# Mutations in an antibody Fv modelled against a TetR family protein

Target sequence: MDLFRHLVKTAFRNEERPGIVQAYTVLSAESVTDDHPGRDFFQTRYRTLRSEVDQAFRAVCAERGVDAPDTVDHAAAGILAVMDGLQVQWLLDPDRVELARASQFAIEALVAAVLSPQPSDVSA

Starting Fv: VH: EVQLVESGGGLVQPGGSLRLSCAASGYTIDDYITHWVRQAPGKGLEWIGGIIAEFGYSIFSPKFKGRFTISADTSKNTAYLQMNSLRAEDTAVYYCARLDPPPYLAYWGQGTLVTVSS VL: DIQMTQSPSSLSASVGDRVTITCRASSSVSSLRVHWYQQKPGKAPKLLIYSNSKLQSGVPSRFSGSRSGTDFTLTISSLQPEDFATYYCQQSDNLSLPITFGQGTKVEIK

Backbone model:
């Protein structure tokens, strides 16, 4: 749970530093192109971050007696994706998107879904 | 008050190494990108590279990649430029500057002189 | 990888003259922004104009900047004795962090 609290605290801090959030957003997006000088860095960063979130989920699941299936891997990627996507929306429209509160809601929802899986109506 | 102070310049022989420091005050270096810019005597400004201190991500002009590295110590609020395999053409005043959004360099240090000579 | 070609490399002018300095970008991107710096001998560069046309706090209103296509212009409407210096443009792109300086323009007393 400490990692998830840290991610929420990071989102609150990021509201006070739009310049560095913009730099991260632009650099990470540009790094998906071939031969971009940041490609290896951001690839390694996302692999490391996914591994850390995955391990935190597995630790909490083990503590609570929840089986940690492939859902944990998807939830780890999902947390990172939601934080990144909310940063983009907030940078474009800071008066309409509350970066920290939206990130907190999404993180808490994904943690709850991993710990208490429930059927969803959004199945294709 | 925002201030940047470079230090560590001096005389060094060709092939030598030198580490420059950029001590920041009045702000936290994790919140801005720090850039290094140099100026050879009588010449224009030349961008070397920059660092996002919080993530340890550095970007370089292709000219300097491989010989120069940029690092930061967030606990000391200080960025560093490590210069290796120095040559006479590296003789310059070296500045650090803070990149403010939109990306411009509003705050500069005073510069530190590096002289590469036998 | 945008190159900035600054012109002229030097100019001679008298107090009261209108001075125009141009930077041309190697490609046109709508998000491209150019910033202008003044540097006096032995001093660090000082920001004058940011984001093409916005005046930095404490900079006199005789300084102005504009953009037309790939041409970015710094204008000094009535040159003052303290304006004899070297001027640099610097490009930035909202989508990129690499920065590039123009070669510089030295403004000298005629």
């Amino acid at each position: 749970m400490d990692l998830f609290r840290h991610l929420v605290k990071t989102a609150f801090r990021n509201e006070e530093r739009p310049g560095i959030v913009q730099a991260y957003t632009v650099l990470s997006a540009e790094s998906v192109t071939d031969d971009h000088p940041g490609r290896d860095f951001f690839q390694t960063r996302y692999r490391t971050l996914r591994s850390e979130v995955d391990q935190a989920f597995r630790a909490v699941c083990a503590e609570r007696g929840v089986d940690a299936p492939d859902t944990v891997d998807h939830a780890a990627a999902g947390i990172l994706a939601v934080m990144d996507g909310l940063q983009v929306q907030w940078l474009l429209d800071p008066d309409r998107v509350e970066l920290a509160r939206a990130s907190q809601f999404a993180i808490e929802a994904l943690v709850a879904a991993v710990l208490s899986p429930q059927p969803s109506d959004v199945s294709a | 008050e925002v201030q940047l102070v470079e230090s560590g310049g001096g005389l060094v022989q060709p092939g030598g190494s030198l580490r420059l420091s950029c001590a920041a005050s009045g702000y936290t270096i994790d919140d801005y990108i720090t850039h290094w810019v140099r100026q050879a005597p009588g010449k224009g400004l030349e961008w070397i590279g920059g660092i996002i201190a919080e993530f340890g991500y550095s970007i370089f002009s292709p000219k300097f990649k491989g010989r120069f590295t940029i690092s930061a110590d967030t606990s000391k609020n200080t960025a560093y430029l490590q210069m290796n395999s120095l040559r006479a053409e590296d003789t310059a005043v070296y500045y650090c500057a803070r990149l403010d959004p939109p990306p411009y360099l509003a705050y500069w240090g005073q510069g530190t002189l590096v002289t590469v000579s036998s | 990888d945008i190159q900035m070609t600054q012109s002229p490399s030097s100019l001679s002018a008298s107090v009261g003259d209108r001075v125009t300095i141009t930077c041309r970008a190697s490609s046109s991107v709508s998000s491209l922004r150019v910033h202008w710096y003044q540097q006096k001998p032995g001093k660090a560069p000082k920001l004058l104009i940011y984001s093409n046309s916005k005046l930095q706090s404490g900079v006199p209103s005789r300084f102005s900047g504009s953009r037309s296509g790939t041409d970015f212009t710094l204008t000094i409407s009535s040159l003052q004795p303290e304006d004899f210096a070297t001027y640099y443009c610097q490009q930035s792109d909202n989508l990129s962090l690499p920065i590039t300086f123009g070669q510089g323009t030295k403004v000298e007393i005629k």

The target was a *Microbacterium* protein containing a TetR family transcriptional regulator C-terminal domain. The largely helical site comprised a basic edge (Arg13, Arg17) and a mostly hydrophobic surface including Ile20, Tyr24, Leu27, Phe41 and Phe42.

Binder residues are marked HC (heavy chain) or LC (light chain) and numbered sequentially along each chain; unmarked residues belong to the target. All structures and binding outcomes were computed, and none was tested experimentally.

## Leucine in place of HC Phe55

HC Phe55, in CDR-H2, rested against Tyr24 and Arg45. Leucine was predicted to improve binding, and this mutant became the current lead. It kept those neighbours and reached Phe41, although HC Asp30 lost its salt bridge to Arg13. A branched aliphatic side chain may have fitted here better than a rigid ring.

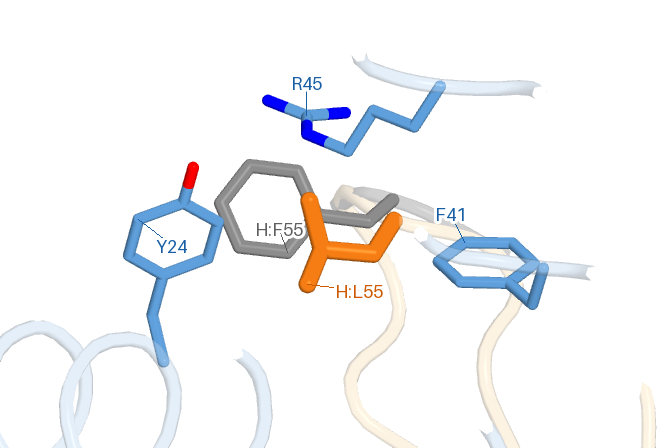
Leucine (orange) in place of HC Phe55 (gray), with target Tyr24, Phe41 and Arg45 (blue). In every panel, a dashed line is a polar contact in that particular model; the text goes by what most predictions agree on, which may be fewer bonds.

## Tryptophan in place of LC Leu97

In the current lead, LC Leu97 of CDR-L3 only grazed Leu27. Tryptophan left the modelled interaction essentially unchanged and was not retained. The indole lay more fully against Leu27, apparently without net benefit.

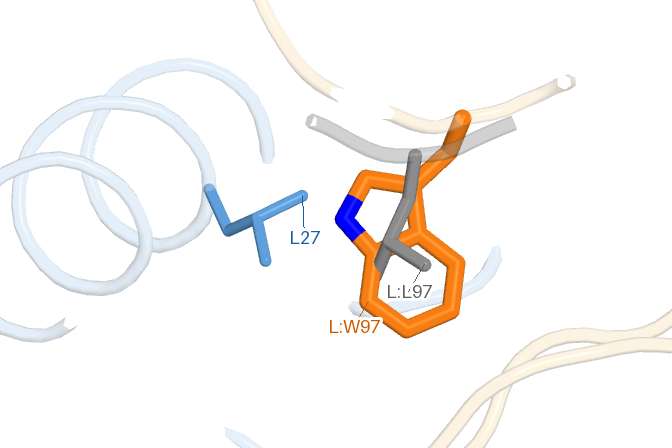
Tryptophan in place of LC Leu97, with target Leu27.

## Isoleucine in place of HC Tyr57

HC Tyr57, in CDR-H2, lay across Leu27, Gly38, Phe41 and Phe42. The isoleucine mutant was expected to be a much weaker binder and was discarded. It could not be placed reliably on the target, suggesting that the aromatic ring had been an anchor.

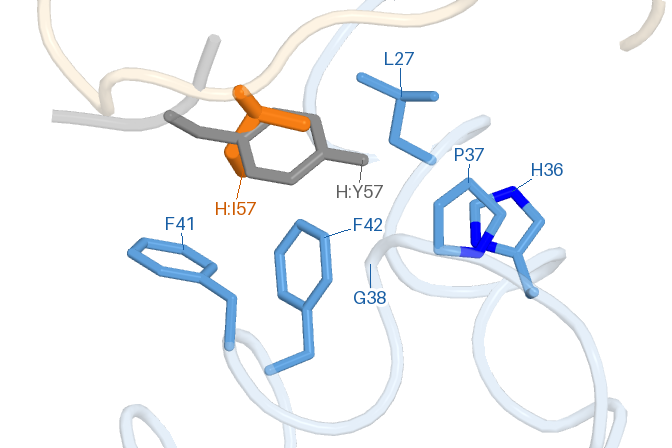
Isoleucine in place of HC Tyr57, with target Leu27, Gly38, Phe41 and Phe42.

## Glutamate in place of HC Pro101

HC Pro101, in CDR-H3, sat against Gly19. Glutamate performed comparably in silico, and proline stayed. The new residue contacted Pro18 and Gly19, hydrogen-bonding to the latter's backbone, while HC Ile33 settled onto Ile20. The cost of desolvating a carboxylate may have offset these gains.

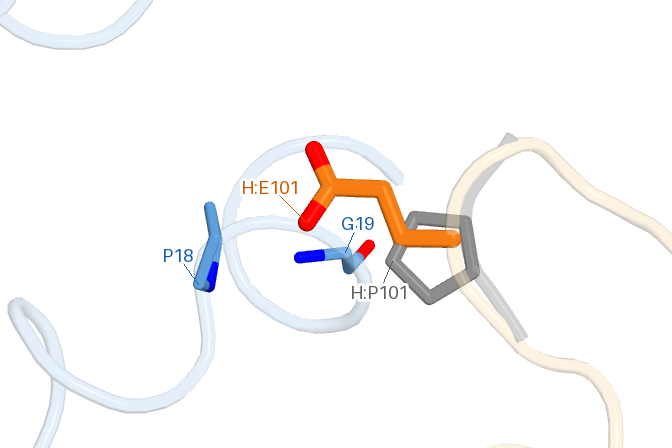
Glutamate in place of HC Pro101, with target Pro18 and Gly19.

## Valine in place of HC Pro102, serine in place of LC Leu95

HC Pro102 had no persistent target contact, and LC Leu95 brushed Val26 and Glu30. With both replaced, the modelled interaction became stronger, giving a new lead.

Valine lightly touched Pro18, Gly19 and Gln22, serine nestled against Val26 and Leu27, and HC Ile33 engaged Ile20. The smaller serine possibly allowed a closer approach, although LC Asp93 now neared the similarly charged Glu30. Neither mutation could be credited separately.

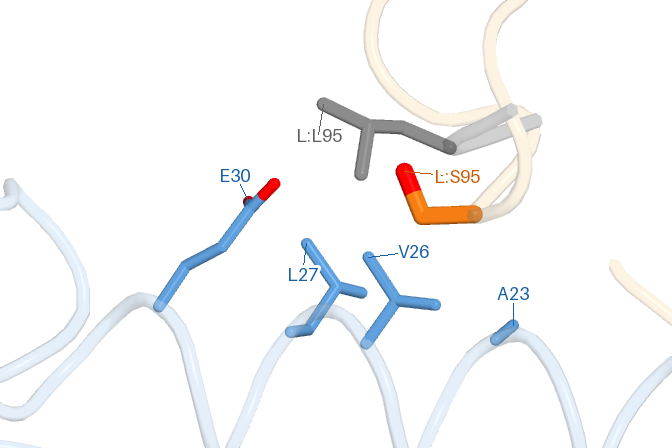
Serine in place of LC Leu95, with target Ala23, Val26, Leu27 and Glu30.

## Glutamate in place of HC Ile33, glycine in place of HC Pro101

HC Ile33, in CDR-H1, contacted Ile20, while HC Pro101 met Gly19. This mutant markedly underperformed in silico and was dropped. Glutamate only skimmed Ile20 and Ala23, glycine scarcely reached Gly19, and LC Ser95 lost Leu27. Charge beside a nonpolar patch, a looser loop or both may have been responsible.

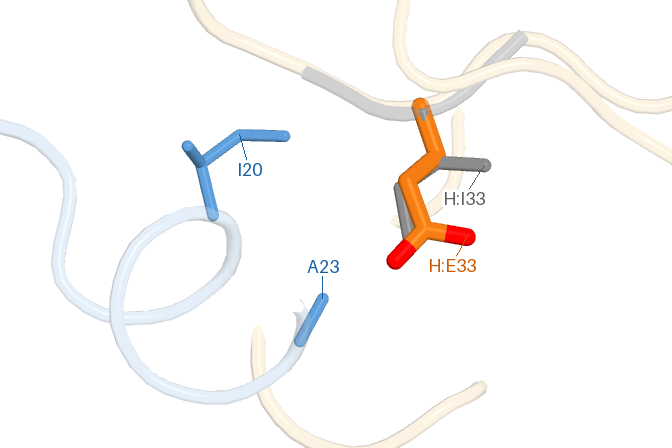
Glutamate in place of HC Ile33, with target Ile20 and Ala23.

## Valine in place of HC Tyr57

HC Tyr57 still covered Leu27, Gly38, Phe41 and Phe42. Valine was predicted to impair binding severely, so tyrosine remained. Valine retained only Phe41, and although HC Ile59 gained Pro37, contacts elsewhere with Arg17, Ile20 and Arg45 were lost. Like isoleucine, it probably could not span the surface beneath the ring.

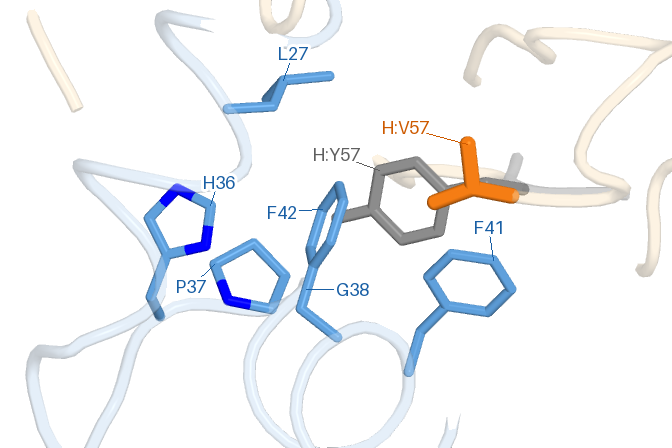
Valine in place of HC Tyr57, with target Leu27, Pro37, Gly38, Phe41 and Phe42.

## Phenylalanine in place of HC Leu55, leucine in place of LC Ser95

HC Leu55 touched Tyr24, Phe41 and Arg45, and LC Ser95 touched Val26 and Leu27. Restoring both starting residues made the modelled interaction far weaker, and the current lead stood.

Phenylalanine kept the same partners, so merely reaching Phe41 seemed not to explain leucine's earlier advantage. LC Leu95 met Val26 but not Leu27. HC Val102, still present, was insufficient to preserve the predicted gains.

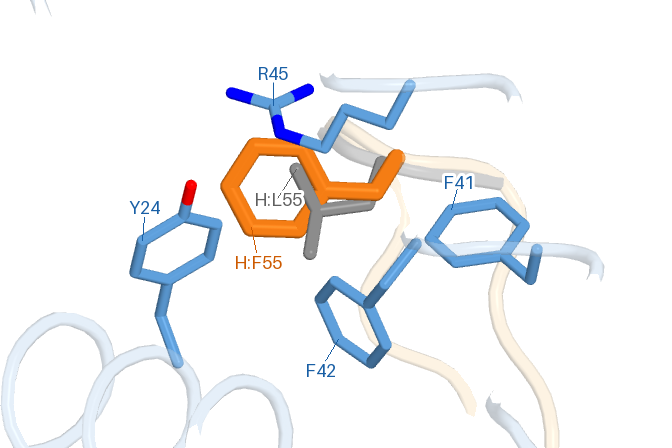
Phenylalanine in place of HC Leu55, with target Tyr24, Phe41, Phe42 and Arg45.

## Threonine in place of HC Leu55

HC Leu55, lying against Tyr24, Phe41 and Arg45, was next changed alone. The mutant was expected to be a weaker binder and was set aside. Threonine had the same neighbours and LC Leu97 gained Leu27, so the contacts did not explain the decline. A smaller, more polar side chain perhaps buried less hydrophobic surface.

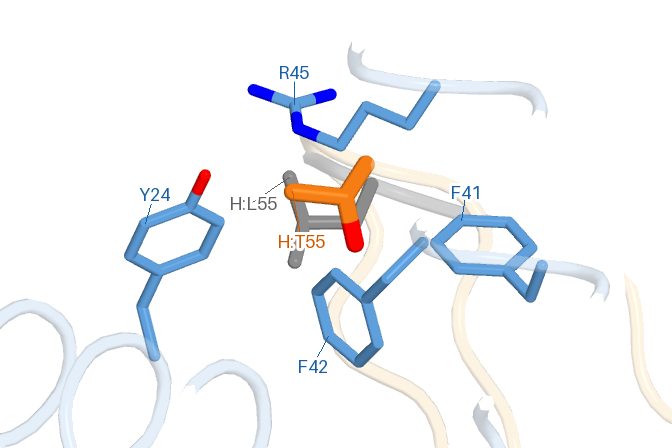
Threonine in place of HC Leu55, with target Tyr24, Phe41, Phe42 and Arg45.

## Isoleucine, serine and phenylalanine in place of HC Thr28, HC Ile33 and HC Ile59

HC Thr28 and HC Ile59 grazed Arg13 and Leu27, respectively, while HC Ile33 leaned on Ile20. Together, the mutations were predicted to impair binding greatly, and none was kept.

Phenylalanine pressed against Leu27, but HC Ile28 found no stable partner, HC Ser33 hardly reached Ile20, and LC Ser95 lost Val26 and Leu27. Reduced cover of Ile20 was again a plausible cause, as was crowding near Leu27.

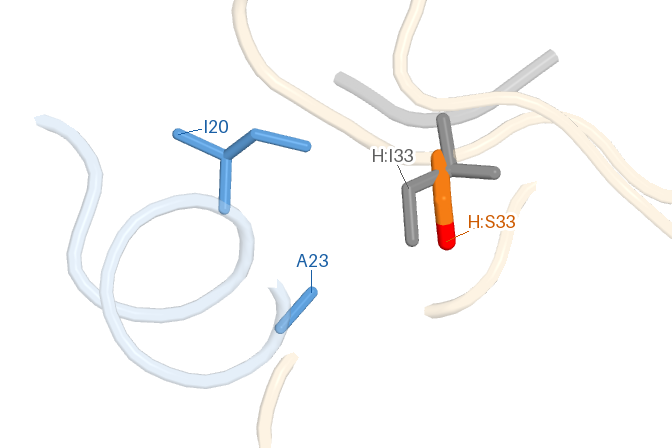
Serine in place of HC Ile33, with target Ile20 and Ala23.

## Aspartate, serine and glutamate in place of HC Thr28, HC Leu105 and LC Ser96

HC Thr28 made marginal contact with Arg13, whereas HC Leu105 and LC Ser96 had no consistent target partners. This mutant outperformed the current lead in silico and replaced it.

Aspartate formed a salt bridge with Arg13, while the other new residues remained without steady contacts. HC Val102 closed onto Gly19 and Gln22, LC Ser95 gained Ala23, and HC Tyr57 lost Leu27. Charge pairing offered the simplest explanation, but indirect effects of the other mutations could not be excluded.

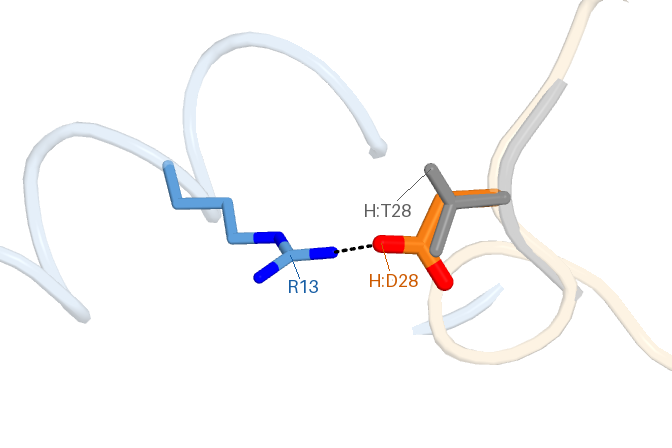
Aspartate in place of HC Thr28, with target Arg13.

## Tyrosine in place of HC Leu55, leucine in place of LC Asn94

HC Leu55 adjoined Tyr24, Phe41 and Arg45, and LC Asn94 made a backbone hydrogen bond to Gln22. The modelled interaction weakened, and neither mutation was adopted. Both positions kept their contacts and HC Tyr57 regained Leu27, leaving no evident cause. A poorer fit for rings at HC position 55 remained possible.

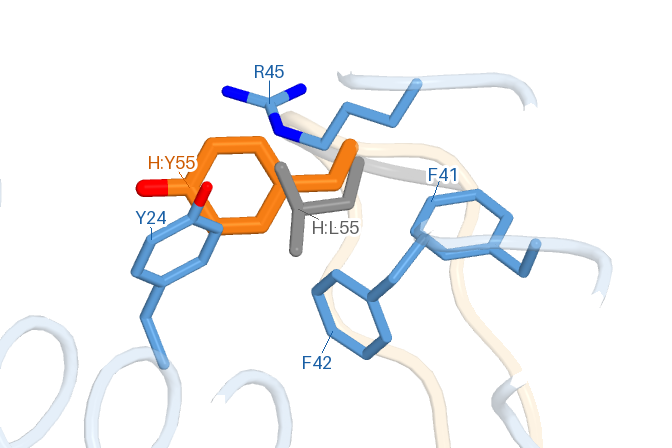
Tyrosine in place of HC Leu55, with target Tyr24, Phe41, Phe42 and Arg45.

## Tyrosine in place of HC Asp30

HC Asp30, in CDR-H1, formed a backbone hydrogen bond with Arg17. Predicted binding was about the same with tyrosine, and aspartate was retained. The ring instead lay against Arg13, perhaps exchanging one modest interaction for another.

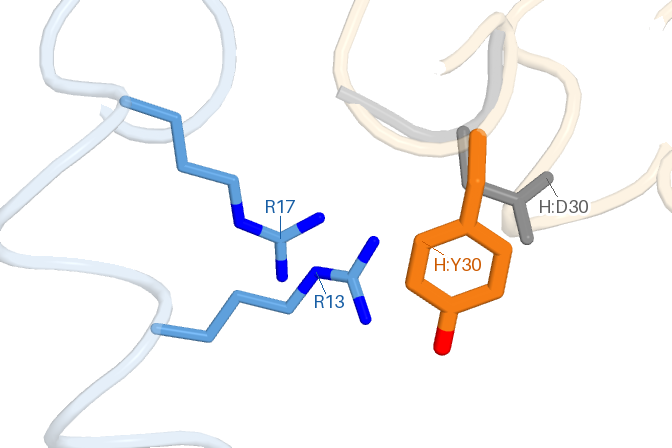
Tyrosine in place of HC Asp30, with target Arg13 and Arg17.

## Phenylalanine in place of HC Leu55, arginine in place of HC Pro101

HC Leu55 contacted Tyr24, Phe41 and Arg45, and HC Pro101 covered Gly19. The mutant underperformed in silico and was not carried forward.

Phenylalanine kept leucine's partners, but arginine left Gly19 and only brushed Gln22. HC Val102 and LC Asn94 lost their hold on Gln22, which instead hydrogen-bonded to LC Glu96. Phenylalanine, already less favoured on its own, probably contributed; arginine's share was unresolved.

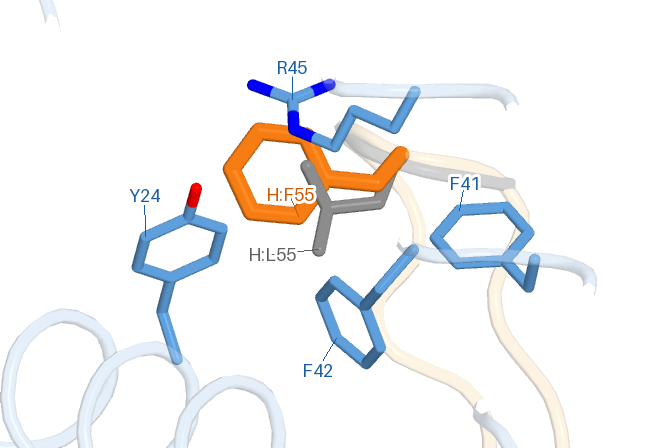
Phenylalanine in place of HC Leu55, with target Tyr24, Phe41, Phe42 and Arg45.

## The final design and the target's preferences

The best design carried HC Asp28, HC Leu55, HC Val102, HC Ser105, LC Ser95 and LC Glu96. Its interface was modelled with confidence, and it was expected to be a much stronger binder than the starting Fv.

Final Fv: VH: EVQLVESGGGLVQPGGSLRLSCAASGYDIDDYITHWVRQAPGKGLEWIGGIIAELGYSIFSPKFKGRFTISADTSKNTAYLQMNSLRAEDTAVYYCARLDPVPYSAYWGQGTLVTVSS VL: DIQMTQSPSSLSASVGDRVTITCRASSSVSSLRVHWYQQKPGKAPKLLIYSNSKLQSGVPSRFSGSRSGTDFTLTISSLQPEDFATYYCQQSDNSELPITFGQGTKVEIK

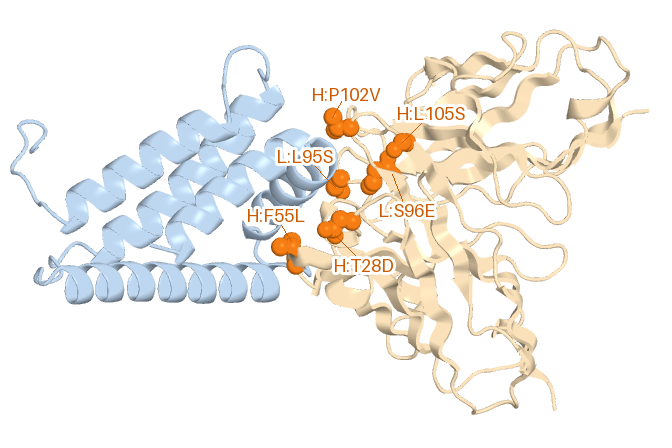
The final complex, with the target pale blue, the binder pale orange and side chains differing from the start as orange spheres.

The predictions favoured a hydrophobic centre: tyrosine at HC 57 over Gly38, Phe41 and Phe42, leucine at HC 55 against Tyr24, Phe41 and Arg45, and aliphatic cover of Ile20 by HC Ile33 and the unvaried HC Ile52. Acidic side chains at HC 28, HC 31 and HC 54 complemented Arg13 and Arg17. Compact residues at HC 102 and LC 95 appeared to suit the stretch from Pro18 to Leu27, although that evidence came from combined mutations.

The predictions disfavoured β-branched replacements at HC 57, aromatic residues or threonine at HC 55, and combinations placing a polar residue at HC 33. Extra contact from tryptophan at LC 97 or glutamate at HC 101 brought no predicted gain, suggesting that fit mattered more than simply touching more of the target.